# Minibinder swaps against an IS66 transposase domain protein

The target is the transposase IS66 central domain-containing protein from Erysipelotrichales.

Target sequence: MVVFIYENTRGHEHAQKHLEGYHHILQTDGYQAYEKLEGITHVGCWAHCRRKYKEALDSAPAGVDLKQTASYRLFHKINKLFQIEKENADRSYEEIRQIRQVQSKPLVDDFFEDVRECAKVAVDKTKLSEALKYSINQEEKLRVYLEDGRIEISNNRAENAIRPFCVGRRYVLNLFMCLRM

Starting binder sequence: MIKELTKEELLDELKKYGGADEQFKKILDEMFEEYEKNKDESYHTANLLFPDKNGERRALKILAMKDGKAVVEII

Here is the predicted structure of the unmutated complex.
């Protein structure tokens, strides 16, 4: 979710009110102490969301055609988002934002529409129902990355450490190389 | 540009952008405290987006933490 809130109606006074208490957008490596901080827009992690659907797939009874399950379909819809990020990792932040708006946003919209339809009929207390509830509860945080190319799709520690070094500087670094600096 | 800064130096650098408010200081305090608790781990990364003095969104990327300092890039 983009933090900017400007409204054209009575915009000058309205914009001042919205800028009051303007929130920082924080993406971290998953340490939960930061979640208690007030006034921050937090970024959801698509890797964590994907893991929920993987667990649902792994919980399927023997003999089930996994490719016909909602868990499989939703898991692979998330994989498409990651593929777009991988294919465009070398682009500028504005180019990434535009690609996300053109390619990723329609897929995210479709994913959440599918999630909501599945949630109407999902059996309670299953791994799939947990994944669906997680997705619905986290939708706003999961959408934040669409609004700014500086935000990463995942809070995965290894991926985060590599990606910040590659973008804009054309370096390929890992965390060990960074720590020796 | 990648820089290696103490917490105080980082706060001074952020003042140039207009981003060093009380909430930002609280976030940095938590990050440096986490580093002190987990020095043997190499995963102290963060990406903090904030408005600069002109209302433009900027990002503080913390790439690593070592020797009481943060390795940062501000974009």
């Amino acid at each position: 979710m983009v933090v900017f809130i400007y409204e054209n109606t009575r915009g000058h006074e309205h914009a001042q009110k919205h800028l009051e208490g303007y929130h920082h957008i924080l993406q971290t490596d998953g340490y939960q102490a930061y979640e208690k901080l007030e006034g921050i827009t937090h970024v959801g992690c698509w890797a964590h969301c994907r893991r929920k659907y993987k667990e649902a797939l792994d919980s399927a009874p023997a003999g089930v055609d996994l490719k016909q399950t909602a868990s499989y379909r939703l898991f692979h819809k998330i994989n498409k988002l990651f593929q777009i990020e991988k294919e465009n990792a070398d682009r500028s932040y504005e180019e990434i934002r535009q690609i996300r708006q053109v390619q990723s946003k329609p897929l995210v919209d479709d994913f959440f529409e599918d999630v909501r339809e599945c949630a109407k009929v999902a059996v309670d207390k299953t791994k799939l129902s947990e994944a669906l509830k997680y997705s619905i509860n986290q939708e706003e945080k999961l959408r934040v990355y669409l609004e700014d190319g500086r935000i990463e799709i995942s809070n995965n520690r290894a991926e985060n450490a590599i990606r910040p070094f590659c973008v804009g500087r054309r370096y390929v670094l890992n965390l060990f190389m960074c720590l020796r600096m | 540009m990648i820089k290696e800064l103490t917490k105080e130096e980082l706060l001074d650098e952020l003042k140039k952008y207009g981003g060093a408010d009380e909430q930002f200081k609280k976030i940095l305090d938590e990050m440096f405290e986490e580093y002190e608790k987990n020095k043997d781990e190499s995963y102290h990364t963060a990406n903090l987006l904030f408005p600069d003095k002109n209302g433009e969104r900027r990002a503080l990327k913390i790439l690593a933490m070592k020797d009481g300092k943060a390795v940062v890039e501000i974009i």

All structures and binding effects here are computed predictions, not experimental measurements.

## 1. His44 to Phe and Ala59 to Val

Binder His44, in a loop, grazes target Asp29, while Ala59 on strand 3 rests against target Arg150. After the swaps to Phe and Val, predicted affinity is lower, and the starting design stays the running best. The mutant has no reliable pose, and neither swap can be blamed alone.

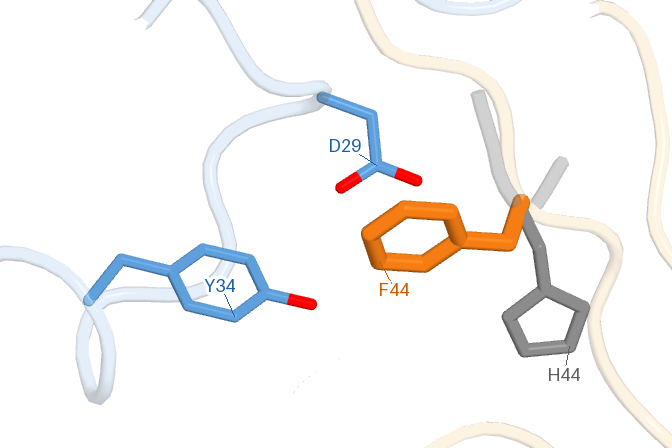
His44 to Phe, overlaid on the earlier pose, with the old side chain gray, the new one orange, and target Asp29 and Tyr34 blue. Throughout, dashed lines are the polar contacts of just the one model drawn; the text goes by what most predictions agree on, which may be fewer bonds.

## 2. Asn47 to Phe

Asn47, on binder strand 2, pairs backbones with target Gln27 and makes further hydrogen bonds to Gln27 and the backbone of target Arg150. The Phe variant is dropped, as it is predicted to bind worse. Its placement is uncertain, but a bulky ring probably cannot stand in for the small, hydrogen-bonding amide.

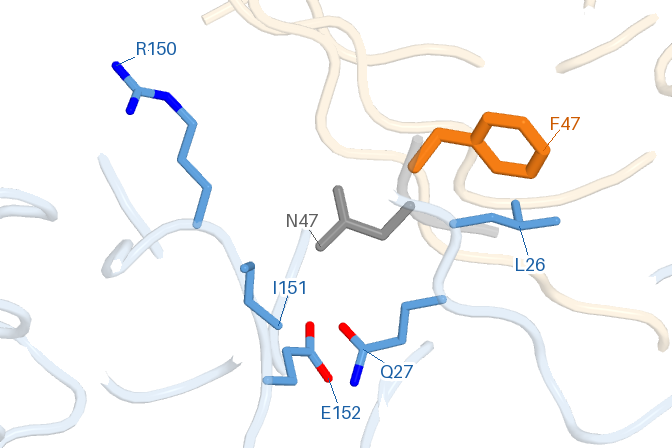
Asn47 to Phe, overlaid on the earlier pose, with target Gln27 and Arg150.

## 3. Gln23 to Tyr and Phe50 to Tyr

Gln23, on binder helix 2, hydrogen-bonds to the backbone of target Glu38, and Phe50 on strand 2 brushes target His24. With Tyr at both positions, the binder is predicted to hold the target less firmly. No dependable pose emerges. Losing the Gln23 bond may matter, though the swaps are not tested separately.

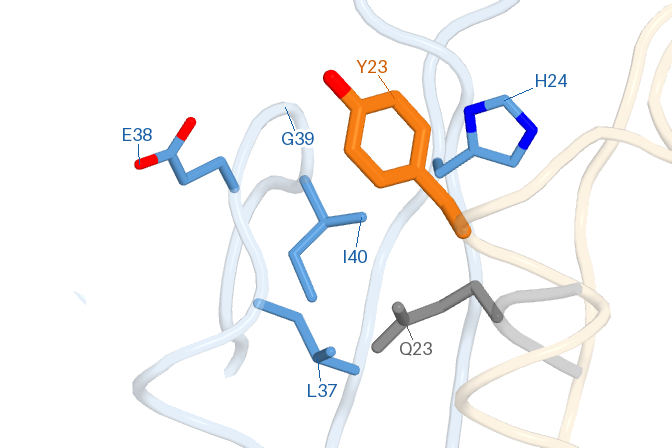
Gln23 to Tyr, with target His24, Glu38 and Ile40.

## 4. Asn47 to Gln

This swap lengthens binder Asn47, the partner of target Gln27 and Arg150, by one carbon. After it, modelled affinity is lower. The new contacts are unresolved, but since Gln keeps the amide, the site seems to need the right reach as well as the right chemistry.

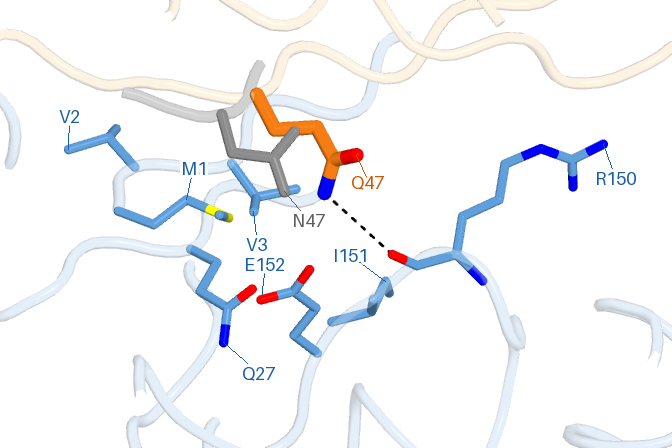
Asn47 to Gln, with target Gln27, Arg150 and Ile151.

## 5. Asn47 to Asp

Asp keeps the shape of binder Asn47 and puts a charge where it bonds to target Gln27 and Arg150. The Asp variant is set aside, with weaker predicted binding and no settled pose. Its side chain cannot donate a hydrogen bond, which the Arg150 backbone may require.

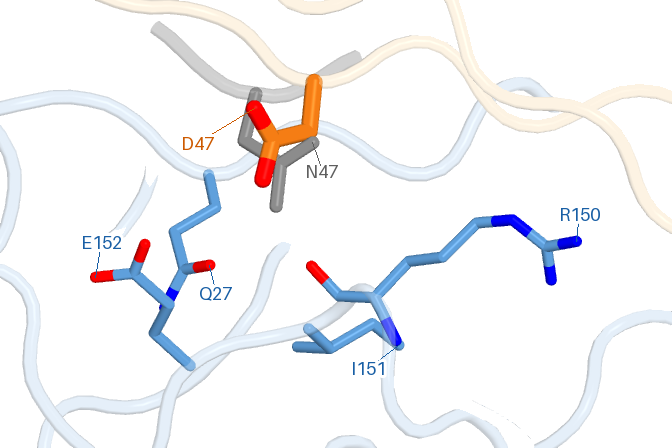
Asn47 to Asp, overlaid on the earlier pose, with target Gln27, Arg150 and Glu152.

## 6. Arg57 to Pro

Arg57, on binder strand 3, lies against target Ile25 and forms a salt bridge with target Asp148. With Pro, the binder is expected to grip less firmly. The complex is poorly defined, but Pro cannot supply the charge and may also distort the strand.

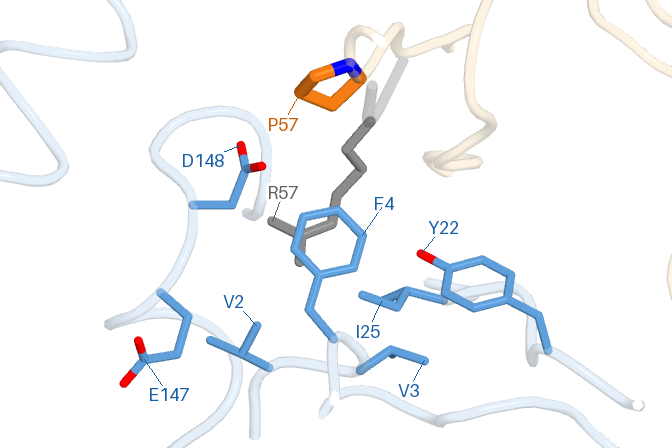
Arg57 to Pro, overlaid on the earlier pose, with target Ile25 and Asp148.

## 7. Lys61 to Glu

Lys61, on binder strand 3, makes only glancing contact with target Arg150 and Glu152. After the swap to Glu, computed affinity is lower. There is no trustworthy pose to inspect, though repulsion from Glu152 is a plausible cause.

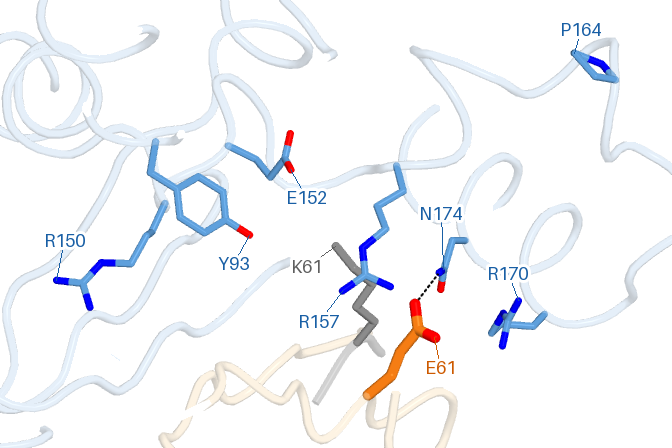
Lys61 to Glu, with target Arg150, Glu152 and Arg157.

## 8. Glu30 to Ile and Tyr43 to Glu

Glu30, on binder helix 2, leans on target Tyr34, and binder loop residue Tyr43 skims target Leu175. The double variant is a keeper: it is predicted to bind better and becomes the running best.

Ile30 nestles against target Ala33, Tyr34 and Leu37, while Glu43 packs against target Arg157 and forms a salt bridge with it. The pose moves, and binder Ile27 loses contact with Leu37. Ile probably suits this largely nonpolar patch better than an acid does, but either swap could account for the gain.

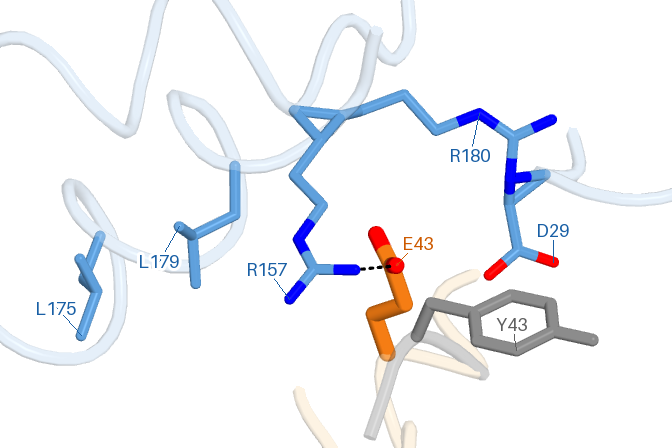
Tyr43 to Glu, with target Arg157 and Leu175.

## 9. Asn47 to Glu

In the new running best, binder Asn47 keeps its hydrogen bonds to target Gln27 and Arg150 and also packs against Gln27. With Glu, the modelled binder holds the target far less firmly and cannot be placed reliably. Glu likely combines the excess length of Gln with the missing donor of Asp.

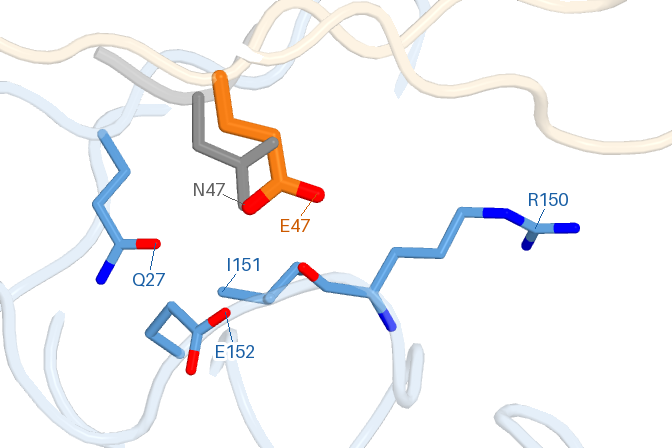
Asn47 to Glu, overlaid on the earlier pose, with target Gln27 and Arg150.

## 10. Pro51 to Asn

Pro51, on binder strand 2, sits against target His23. After the swap to Asn, predicted affinity is much lower. The binding geometry is unclear, but the proline ring may provide a packing surface and a backbone stiffness that Asn lacks.

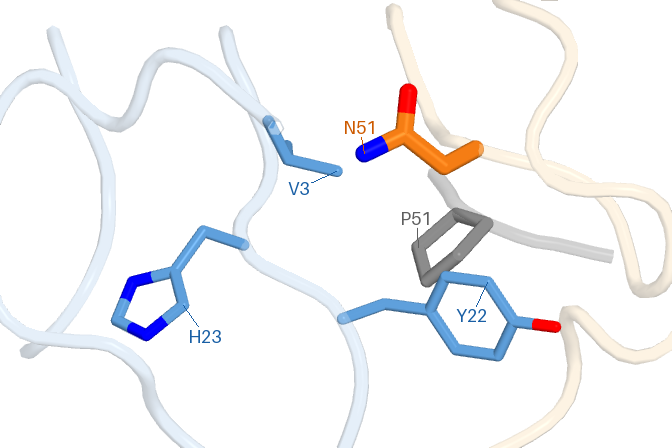
Pro51 to Asn, with target Tyr22 and His23.

## 11. Arg57 to Trp

Binder Arg57 now meets the target through its salt bridge with Asp148. The Trp variant is dropped, with far worse computed binding and no convincing pose. Neither Trp nor Pro carries a charge, which suggests that the salt bridge is what this position needs.

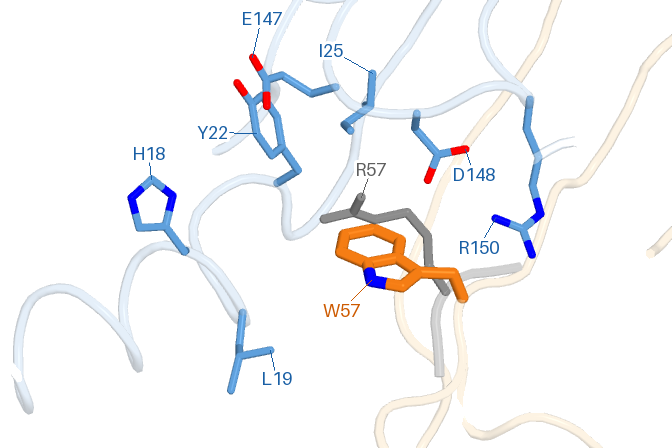
Arg57 to Trp, overlaid on the earlier pose, with target Ile25 and Asp148.

## 12. Phe24 to Met

Phe24, on binder helix 2, presses against target His24. With Met, the binder is predicted to hold the target far more firmly, and this mutant becomes the running best.

Met24 only brushes target His24, while binder Ile27 gains packing against that histidine. Binder Glu43 loses its salt bridge to target Arg157. A slimmer, flexible side chain may let the helix settle better, but the contacts do not explain so large a gain.

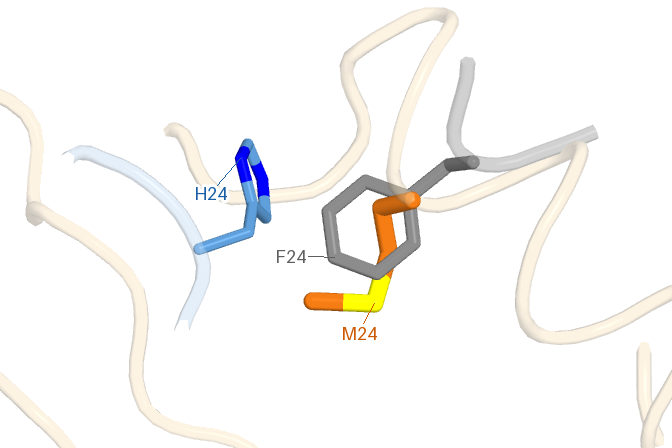
Phe24 to Met, with target His24.

## 13. Leu48 to Trp and Lys61 to Glu

Leu48, on binder strand 2, contacts target His24 and Leu26, and binder Lys61 now forms a salt bridge with target Glu152. After the swaps to Trp and Glu, expected affinity is far lower, and the pose is undetermined. The charge reversal was already unfavorable alone in mutant 7. Trp may add crowding, but its share is unknown.

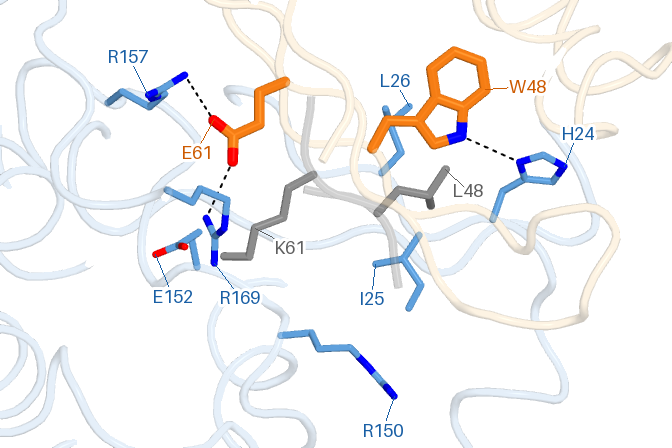
Leu48 to Trp and Lys61 to Glu, with target His24, Leu26 and Glu152.

## 14. Glu41 to Arg

Glu41 lies in a binder loop and has no lasting contact with the target. The Arg variant is kept as the running best, since it is predicted to bind better. Arg41 forms a salt bridge with target Asp29, which apparently outweighs the loss of packing between binder Thr45 and target Arg157.

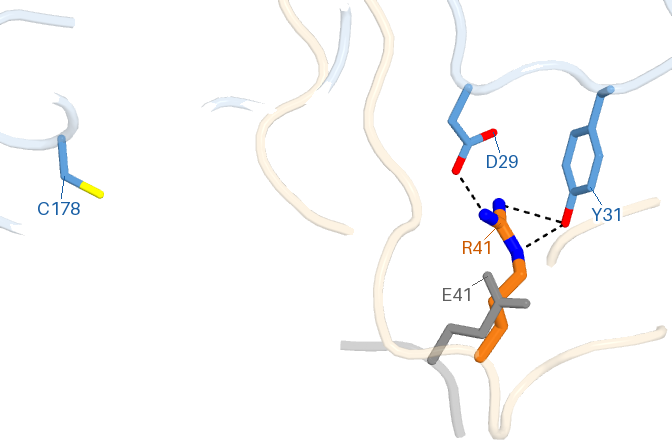
Glu41 to Arg, with target Asp29 and Tyr31.

## 15. Met24 to Lys

Binder Met24, on helix 2, lightly touches target His24. With Lys, the modelled hold on the target is much weaker, and no clear pose forms. Lys is also slim and flexible, so its charge is the likely problem. Together with the Phe result, this points to a preference for a slender nonpolar side chain.

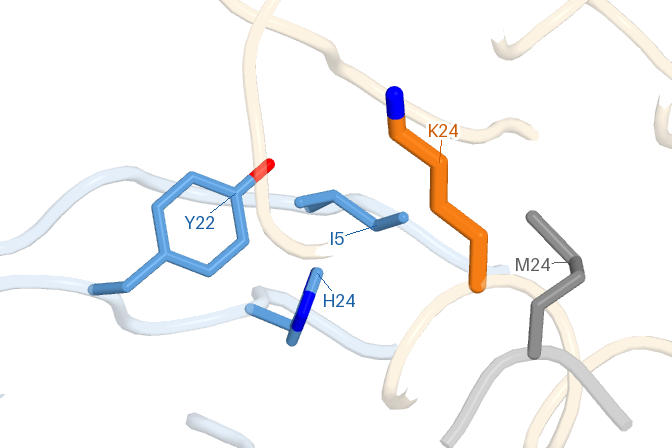
Met24 to Lys, with target Tyr22 and His24.

## 16. Leu48 to Ile

Binder Leu48 rests on target Leu26, between the two strand 2 residues that pair with the target backbone. After the swap to Ile, predicted affinity is lower. Ile48 still reaches Leu26, but the binder repositions and its Ile27 loses contact with target Tyr34. Branching closer to the backbone may change how the strand and helix sit together.

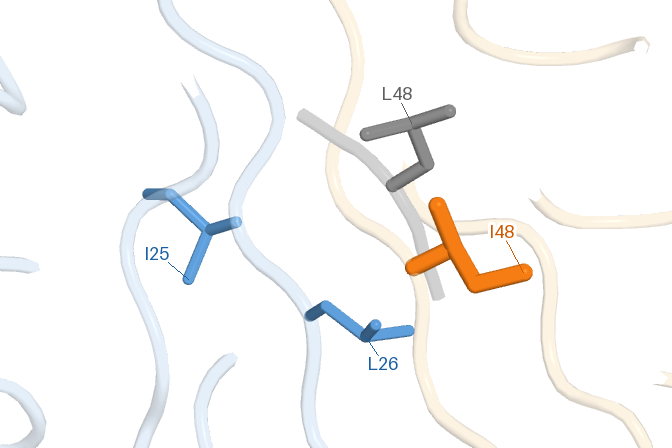
Leu48 to Ile, with target Ile25 and Leu26.

## 17. Leu49 to Trp and Lys61 to Tyr

Leu49, on binder strand 2, pairs backbones with target Ile25 and fits among target Ile25, Asp148, Arg150 and Ile151. Binder Lys61 has its salt bridge to target Glu152. The double variant is dropped, as it is computed to bind far worse.

Trp49 keeps the backbone bond but trades Asp148 for target Gln27. Tyr61 hydrogen-bonds to Glu152 and packs against it and target Arg157. In the shifted pose, binder Met24, Ile27 and Thr45 gain contacts with target His24, Leu26 and Asn155, respectively. However, binder Ile27 leaves target Tyr34, and binder Asn47 loses its packing against Gln27 and its bond to the Arg150 backbone. The larger rings may displace contacts worth more than those they add, though neither swap is isolated.

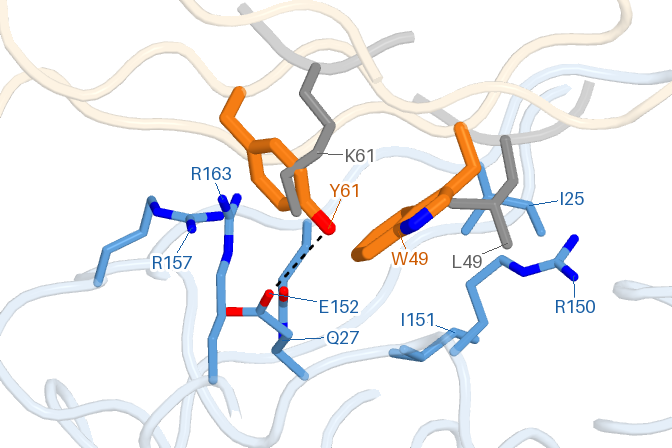
Leu49 to Trp and Lys61 to Tyr, with target Ile25, Gln27, Arg150 and Glu152.

## The best design and what the target wants

The best design is mutant 14, which carries Phe24 to Met, Glu30 to Ile, Glu41 to Arg and Tyr43 to Glu. It is predicted to bind far better than the start, and its interface is modelled with confidence.

Final sequence: MIKELTKEELLDELKKYGGADEQMKKILDIMFEEYEKNKDRSEHTANLLFPDKNGERRALKILAMKDGKAVVEII

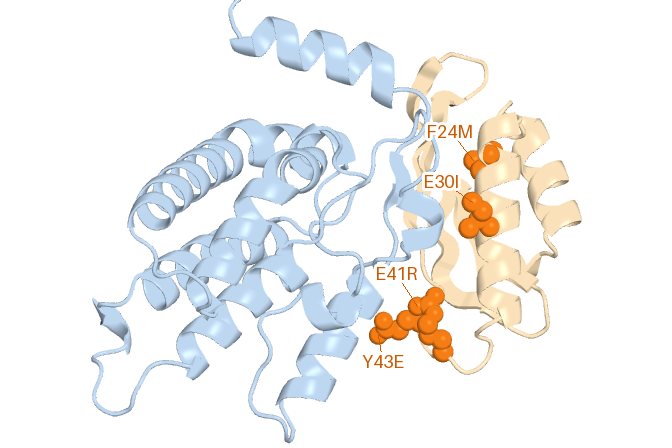
The final complex, with the target pale blue, the binder pale orange and the side chains that differ from the start as orange spheres.

The predictions favor a binder strand that pairs with target Ile25 and Gln27 through positions 49 and 47. Asn47 outperforms Phe, Gln, Asp and Glu, probably because its short amide has the right reach and can donate a hydrogen bond. Leu48, Leu49 and Pro51 supply the packing along this strand.

On binder helix 2, the favored arrangement has Gln23 bonded to the backbone of target Glu38, a flexible nonpolar Met24, and Ile27 and Ile30 covering target Ala33, Tyr34, Leu37 and Ile40. Positive side chains are favored opposite the target's acids: binder Arg41 with Asp29, Arg57 with Asp148, and Lys61 with Glu152.

The predictions argue against replacing binder Asn47 or Pro51, removing the positive charge at 57 or 61, placing Lys or Phe at 24, or using Ile at 48. Trp at 48 or 49 also looks unfavorable, although each appears only alongside a swap of Lys61.